Researcher: The target is a type II toxin-antitoxin system VapC family toxin from an Alphaproteobacteria bacterium.

Target sequence: MNYLLDTHILLSALYDDAQLSSDVRAALTSPDHRFFVSHASLWEISLQQQQGRLDYDPDFYALLERTNLNQLPIDLRHIAGTAALPPMHKDPFDRMLVAQAAAEGMVIVTDDVRLSLYDVPLLRN

Starting nanobody, with both chains numbered sequentially: QVQLVESGGGLVQPGRSLRLSCAASGYSIRFYTVAWYRQAPGKQRELVASIGRNRPPNYADSVKGRFTISRDNGKNTVYLQMNSLKPEDTAVYYCNVFATDYWGQGTQVTVSS

A model of the two together, with the target as the first chain:
Amino acid sequence: MNYLLDTHILLSALYDDAQLSSDVRAALTSPDHRFFVSHASLWEISLQQQQGRLDYDPDFYALLERTNLNQLPIDLRHIAGTAALPPMHKDPFDRMLVAQAAAEGMVIVTDDVRLSLYDVPLLRN
Amino acid sequence: QVQLVESGGGLVQPGRSLRLSCAASGYSIRFYTVAWYRQAPGKQRELVASIGRNRPPNYADSVKGRFTISRDNGKNTVYLQMNSLKPEDTAVYYCNVFATDYWGQGTQVTVSS
Repeated sequence: MNYLLDTHILLSALYDDAQLSSDVRAALTSPDHRFFVSHASLWEISLQQQQGRLDYDPDFYALLERTNLNQLPIDLRHIAGTAALPPMHKDPFDRMLVAQAAAEGMVIVTDDVRLSLYDVPLLRN
Repeated sequence: QVQLVESGGGLVQPGRSLRLSCAASGYSIRFYTVAWYRQAPGKQRELVASIGRNRPPNYADSVKGRFTISRDNGKNTVYLQMNSLKPEDTAVYYCNVFATDYWGQGTQVTVSS
């Protein structure tokens, strides 16, 4: 199974794994699955640090390179896919994740019920 | 260079206690989830306990109530207090920054009657 972590799930895994459900934690430690982190989520994290909503972590990108998390760059198919999504909510980072998951055949790991409004598979935290 | 060094293992009788330490260097662990794993001979490595930045720790069912994970960010160290040790706790114990390939060499814990 190929999983795409939303930003909150990525931060929970790295910083405070008690926020993960038992199902999500079990999936993260299983060799049967591959996990991906979108560059959209990394950009969102950078913005949250700039806004003071997330503490600055000088080691974040170095640690990310040492994880078993695969990075998912944004490409033109992903960008075009966001325009095809129904206008369910305004969060451009969530919309990019949905477009990427649809294009790449991934399951989104999230605790945000608003993503259930889109036609993509979810693993609920 | 990042290093994790486990210590505090040994040979003990059932019912006794040990305290393991995981000292990190070259890297501040204060933001990150740190976990203890163990691996018995011929078995897969299994998660024992984990502790994040701000939330209560998690434990494997087999160790709940007996083991306590804690952190001291001033010493850049995570501890595993192991009470009421049983022969089935015999393993090499490793600490790890969660989801990374940062592993120590491990410390042997042997519980024998």

Modeller: All structures and binding changes here are computational predictions, not experimental observations.

Researcher: What does R53S do in the nanobody's CDR2?

Modeller: It is predicted to destabilize the complex. R53 forms a salt bridge with target D55 and a backbone hydrogen bond with target Y15. Serine lacks the charge and reach for that bridge, a likely cost, although the variant's binding geometry is uncertain.

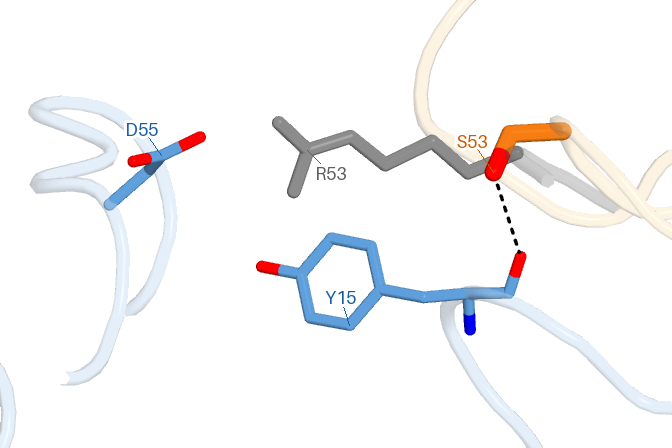
R53S beside target Y15 and D55, with the old side chain gray, the new one orange and target residues blue. In every panel, a dashed line is a polar contact in that particular model; the text follows the consensus of the predictions, so the two can differ.

Researcher: And Y32F+R55Q, spanning CDR1 and CDR2?

Modeller: Predicted affinity is lower than for the starting design, which stays the incumbent. Y32 hydrogen-bonds to target D57, while R55 lies against target D16, A18 and Q19. The variant removes both a hydroxyl and a positive charge near aspartates. It has no reliable placement, and either loss could matter.

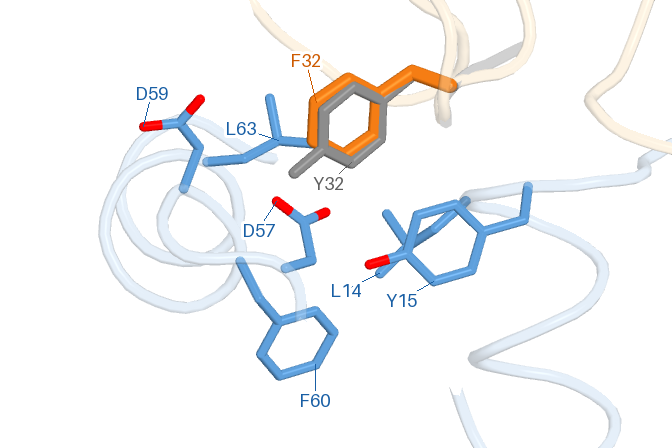
Y32F with target Y15, D57 and L63.

Researcher: How does S28I in CDR1 fare?

Modeller: The calculation disfavors it. S28 only grazes target D59. A greasy side chain may be a poor neighbor for that carboxylate, but the variant's position is unresolved and so slight a contact explains little.

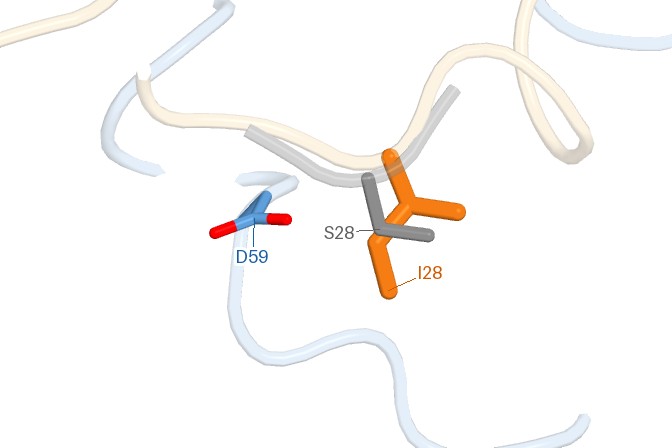
S28I near target D59.

Researcher: What about R53G+D101T?

Modeller: The pair is computed to be unfavorable, with no dependable structure. It removes the charges behind two salt bridges, from R53 to target D55 and from CDR3's D101 to target R66. The result fits R53S, but leaves D101's own contribution unknown.

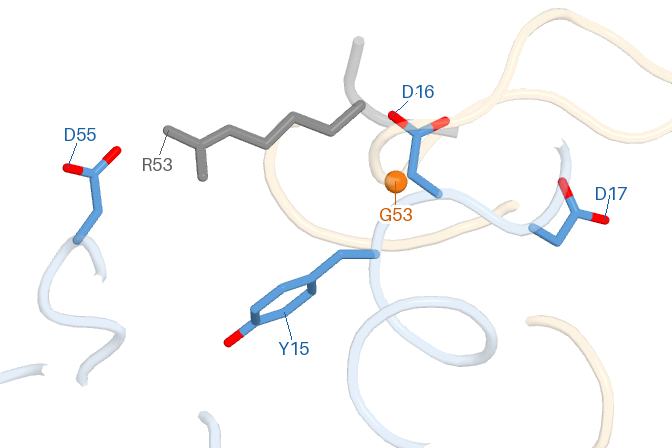
R53G overlaid on the earlier design's pose, with target Y15, D16 and D55.

Researcher: Suppose CDR1 takes Y32L+T33V.

Modeller: Predicted affinity drops. T33 hydrogen-bonds to the target backbone at A13, L14, D16 and D17. Valine has a similar shape but no hydroxyl, and leucine gives up Y32's ring and its bond to target D57. Both losses are plausible causes, though the new arrangement is in doubt.

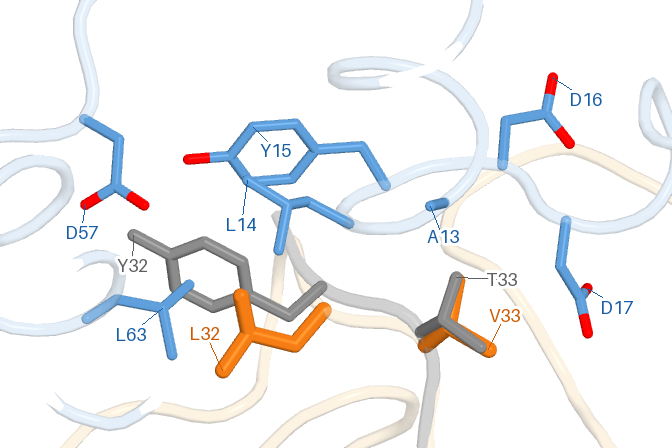
Y32L+T33V with target A13 through D17, D57 and L63.

Researcher: What happens with S50E in CDR2?

Modeller: It is predicted to destabilize the complex. S50 hydrogen-bonds to target D17. Glutamate would replace that small donor with a negative charge facing another, so repulsion is a reasonable inference, though there is no trustworthy structure to confirm it.

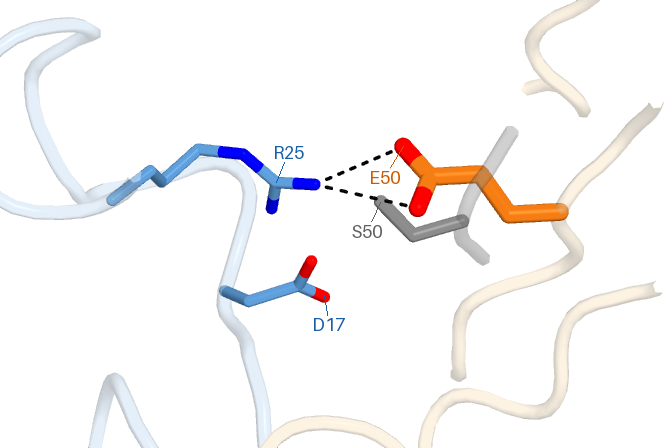
S50E with target D17 and R25.

Researcher: And F98E+A99G in CDR3?

Modeller: That variant is disfavored by the calculation and cannot be placed with confidence. F98 rests against target A13, L28 and T29, a largely nonpolar patch ill suited to a carboxylate. A99 makes a backbone hydrogen bond with target N68, which glycine could keep, although its flexibility might loosen the loop.

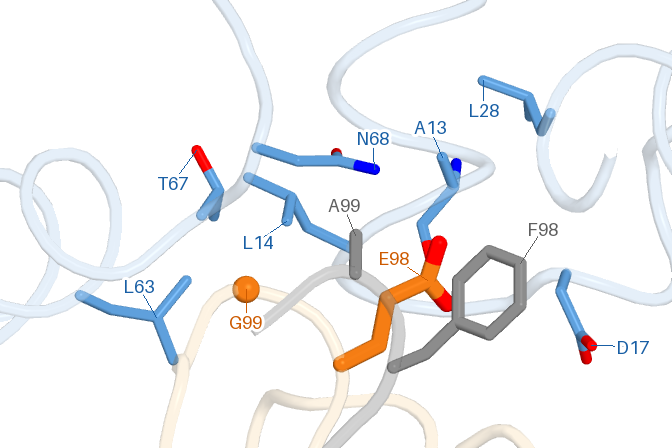
F98E+A99G overlaid on the earlier design's pose, with target A13, L28 and N68.

Researcher: What does Y32F do alone?

Modeller: Predicted affinity is lower. Phenylalanine keeps the ring that lies against target Y15, D57 and L63, but cannot hydrogen-bond to D57. Although the geometry is uncertain, this single substitution suggests that the hydroxyl matters.

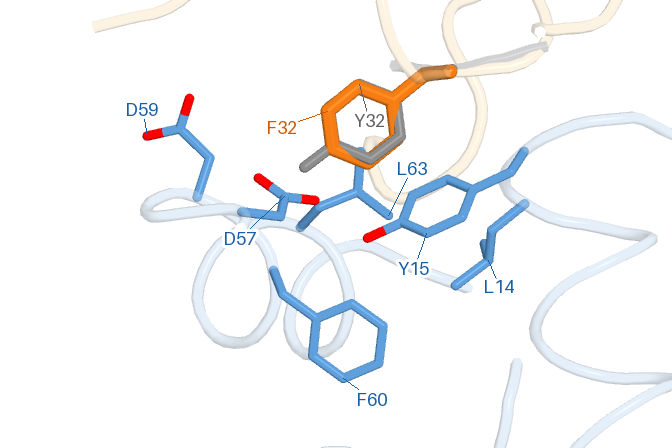
Y32F overlaid on the earlier design's pose, with target Y15, D57 and L63.

Researcher: How about Y32L+G52I?

Modeller: It is computed to be unfavorable, and no convincing binding mode emerges. G52, in CDR2, skims target Y15, D16 and D17, where isoleucine might crowd the backbone. Losing Y32's hydrogen bond could also account for the result.

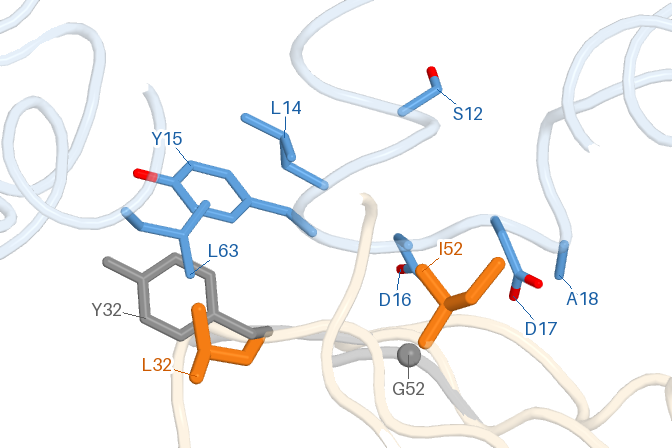
Y32L+G52I overlaid on the earlier design's pose, with target Y15, D16, D17 and L63.

Researcher: What comes of Y27K in CDR1?

Modeller: The calculation disfavors it. Y27 leans on L63, in a target helix. A flexible, charged lysine probably covers that leucine less well than an aromatic ring, but where it would sit is unclear.

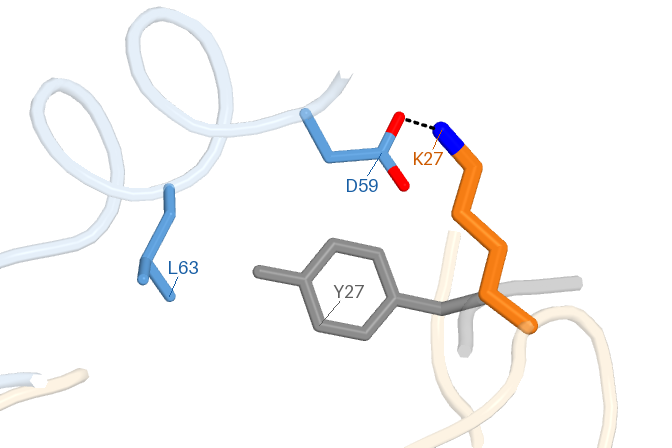
Y27K with target D59 and L63.

Researcher: And F31Q, in the same loop?

Modeller: This is predicted to destabilize the complex. F31 presses against target Y15 and D57. Glutamine offers hydrogen bonding in place of a broad aromatic face, which may be a poor trade beside tyrosine. Its own contacts cannot be assigned reliably.

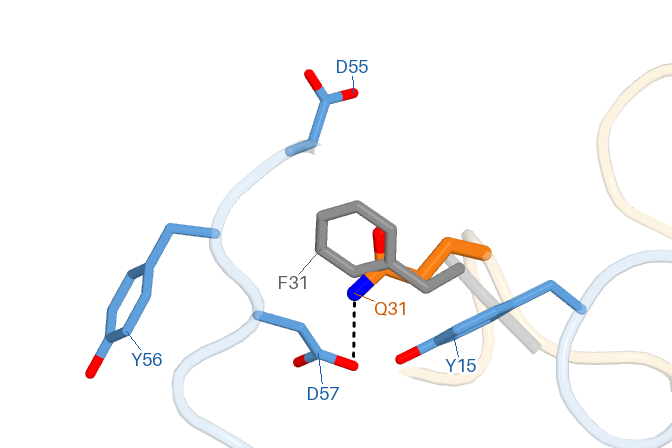
F31Q with target Y15, D55 and D57.

Researcher: What about F98E+A99I?

Modeller: Predicted affinity falls, and the docking is uncertain. Glutamate again replaces the ring that covers target A13, L28 and T29, while isoleucine adds bulk by the backbone bond to target N68. Both variants at position 99 so far carry F98E, so neither reveals what that position prefers.

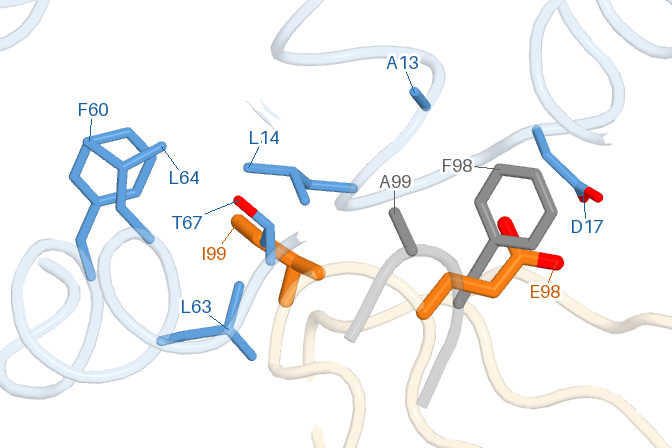
F98E+A99I overlaid on the earlier design's pose, with target A13, L63 and T67.

Researcher: How does F31V compare with the incumbent?

Modeller: It is computed to be unfavorable, with no settled geometry. Valine is nonpolar but may be too short to reach target Y15 and D57 as F31 does. Together with F31Q, this suggests that the ring's size and shape matter.

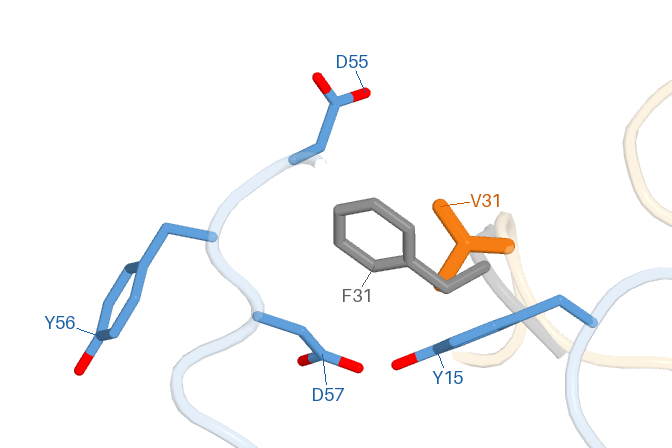
F31V with target Y15, D55 and D57.

Researcher: And Y32F+G52R?

Modeller: The calculation disfavors the combination and leaves its placement doubtful. Arginine could complement target D16 and D17, but may not fit where glycine sits. Since Y32F is already disfavored alone, G52R cannot be judged separately.

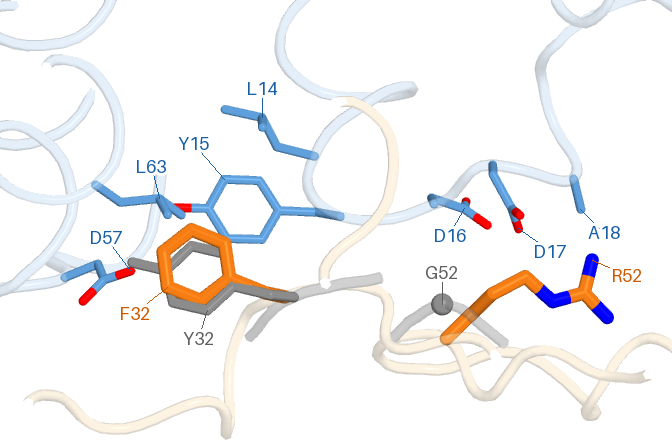
Y32F+G52R with target Y15, D16, D17 and D57.

Researcher: What does P56S+Y102Q do?

Modeller: It is predicted to stabilize the complex and becomes the incumbent. In CDR3, Y102 simply lies against target R66, whereas Q102 also hydrogen-bonds to it, as suits an amide beside arginine. In CDR2, P56 brushes target A18, and S56 lightly touches both that residue and target D16.

Elsewhere, R53 gains packing against target Y15, and T100 against target R66. T33 switches one hydrogen bond from the backbone of target L14 to that of Y15, while N54 and R55 lose their backbone bonds to target D16. The new bond to R66 may help, but neither substitution is isolated.

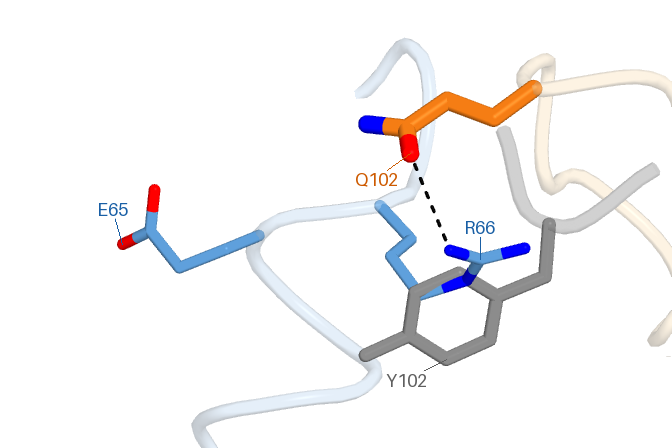
Y102Q with target E65 and R66, the old binder overlaid on the new pose.

Researcher: On that background, what about F98L+T100D?

Modeller: Predicted affinity is far lower, and no credible pose remains. In the incumbent, F98 contacts target A13, D17 and T29, and T100 contacts target R66 and T67. Leucine may underfill the ring's space, and aspartate may be costly to bury even near arginine. Their separate effects are unknown.

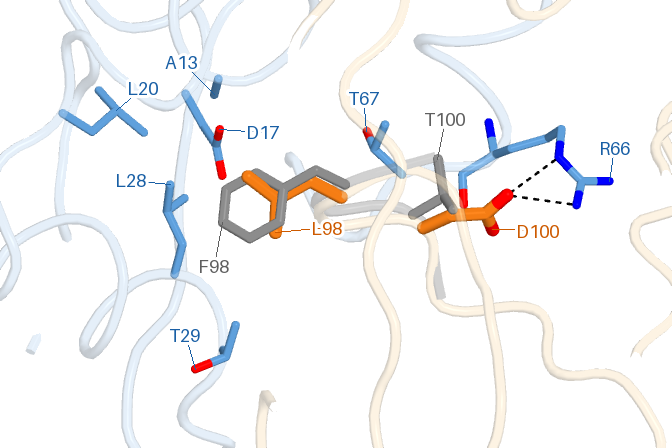
F98L+T100D with target A13, D17, T29, R66 and T67.

Researcher: And N58T in CDR2?

Modeller: Predicted affinity is essentially unchanged, so the incumbent stays. N58 rests against target R25. Threonine keeps that contact and adds one with target A18, suggesting that either small polar residue serves here.

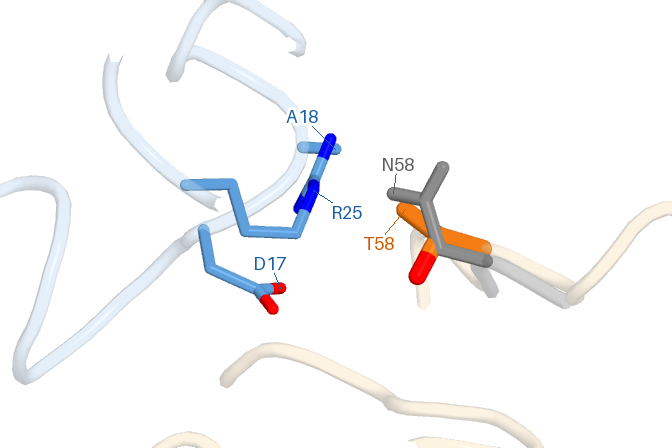
N58T with target D17, A18 and R25.

Researcher: What does A99L do in CDR3?

Modeller: It is strongly favored by the calculation and is carried forward. Leucine keeps alanine's backbone hydrogen bond with target N68 and adds packing against target L28, T67 and L69. It appears to fill a nonpolar recess between a helix and a loop that alanine cannot reach. T100 also gains contact with target L63, and T33's bond returns from target Y15 to L14. The earlier A99I variant is no counterexample, since it also carries F98E and isoleucine branches differently.

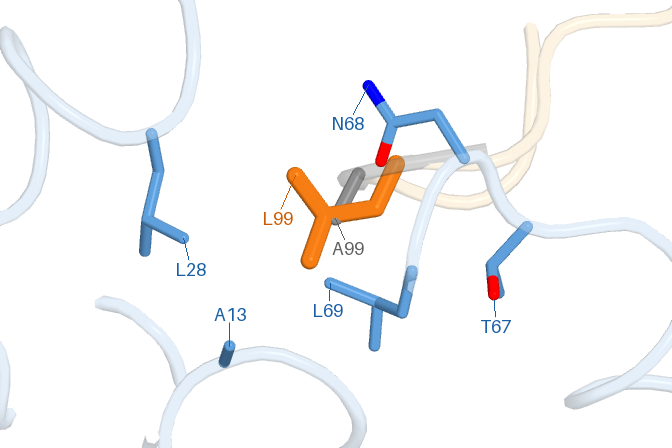
A99L with target L28, T67, N68 and L69.

Researcher: And T100S next door?

Modeller: It is computed to be about neutral and is not retained. T100 sits against target L63, R66 and T67, whereas serine hydrogen-bonds to the backbone of R66. The new bond may offset the lost packing.

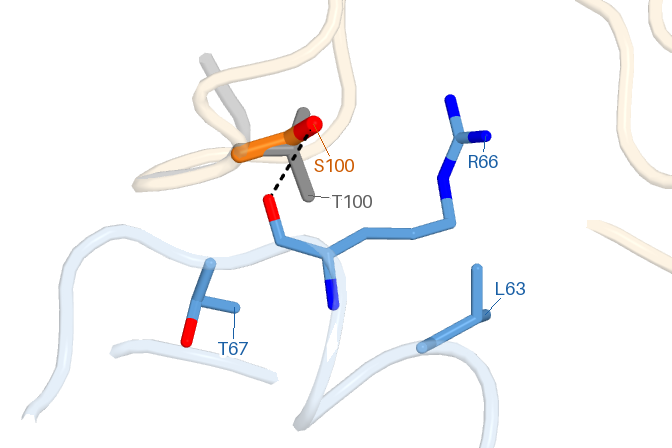
T100S with target L63, R66 and T67.

Researcher: Which design is best overall?

Modeller: The one carrying P56S+A99L+Y102Q. Its predicted affinity is far higher than the starting design's, and its interface is modelled with confidence.

Final sequence: QVQLVESGGGLVQPGRSLRLSCAASGYSIRFYTVAWYRQAPGKQRELVASIGRNRSPNYADSVKGRFTISRDNGKNTVYLQMNSLKPEDTAVYYCNVFLTDQWGQGTQVTVSS

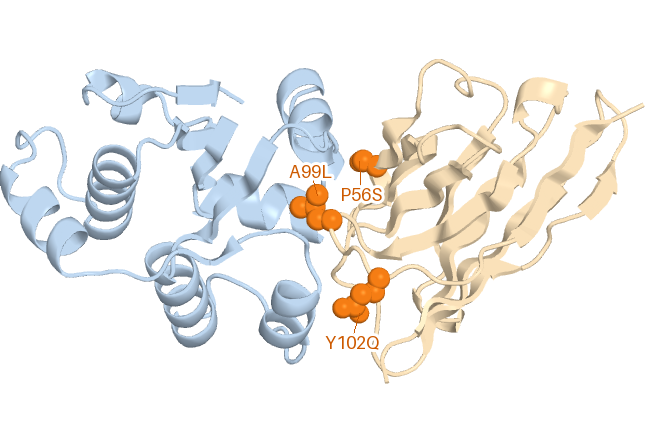
The final complex, with the target pale blue, the binder pale orange and side chains that differ from the start as orange spheres.

Researcher: What does this target want from a binder?

Modeller: The predictions favor a nonpolar side chain, here leucine, at binder position 99, reaching target L28, T67 and L69 while its backbone pairs with N68. They favor aromatic F31 against target Y15, and Y32 with its hydroxyl on target D57. S50 and R53 suit target D17 and D55, respectively, as a small donor and a long cation.

The preferred design also keeps T33 bonded to the target backbone, F98 over target A13 and T29, and Q102 on target R66, although these are only changed in pairs. Positions 58 and 100 tolerate the small polar alternatives tried.

The predictions argue against acid facing target D17, removing the charge at binder position 53 or the hydroxyl at 32, and the replacements tried for Y27, S28 and F31. Variants replacing F98 are also disfavored. Because these disfavored variants lack reliable structures, the reasons for avoiding them remain inferences.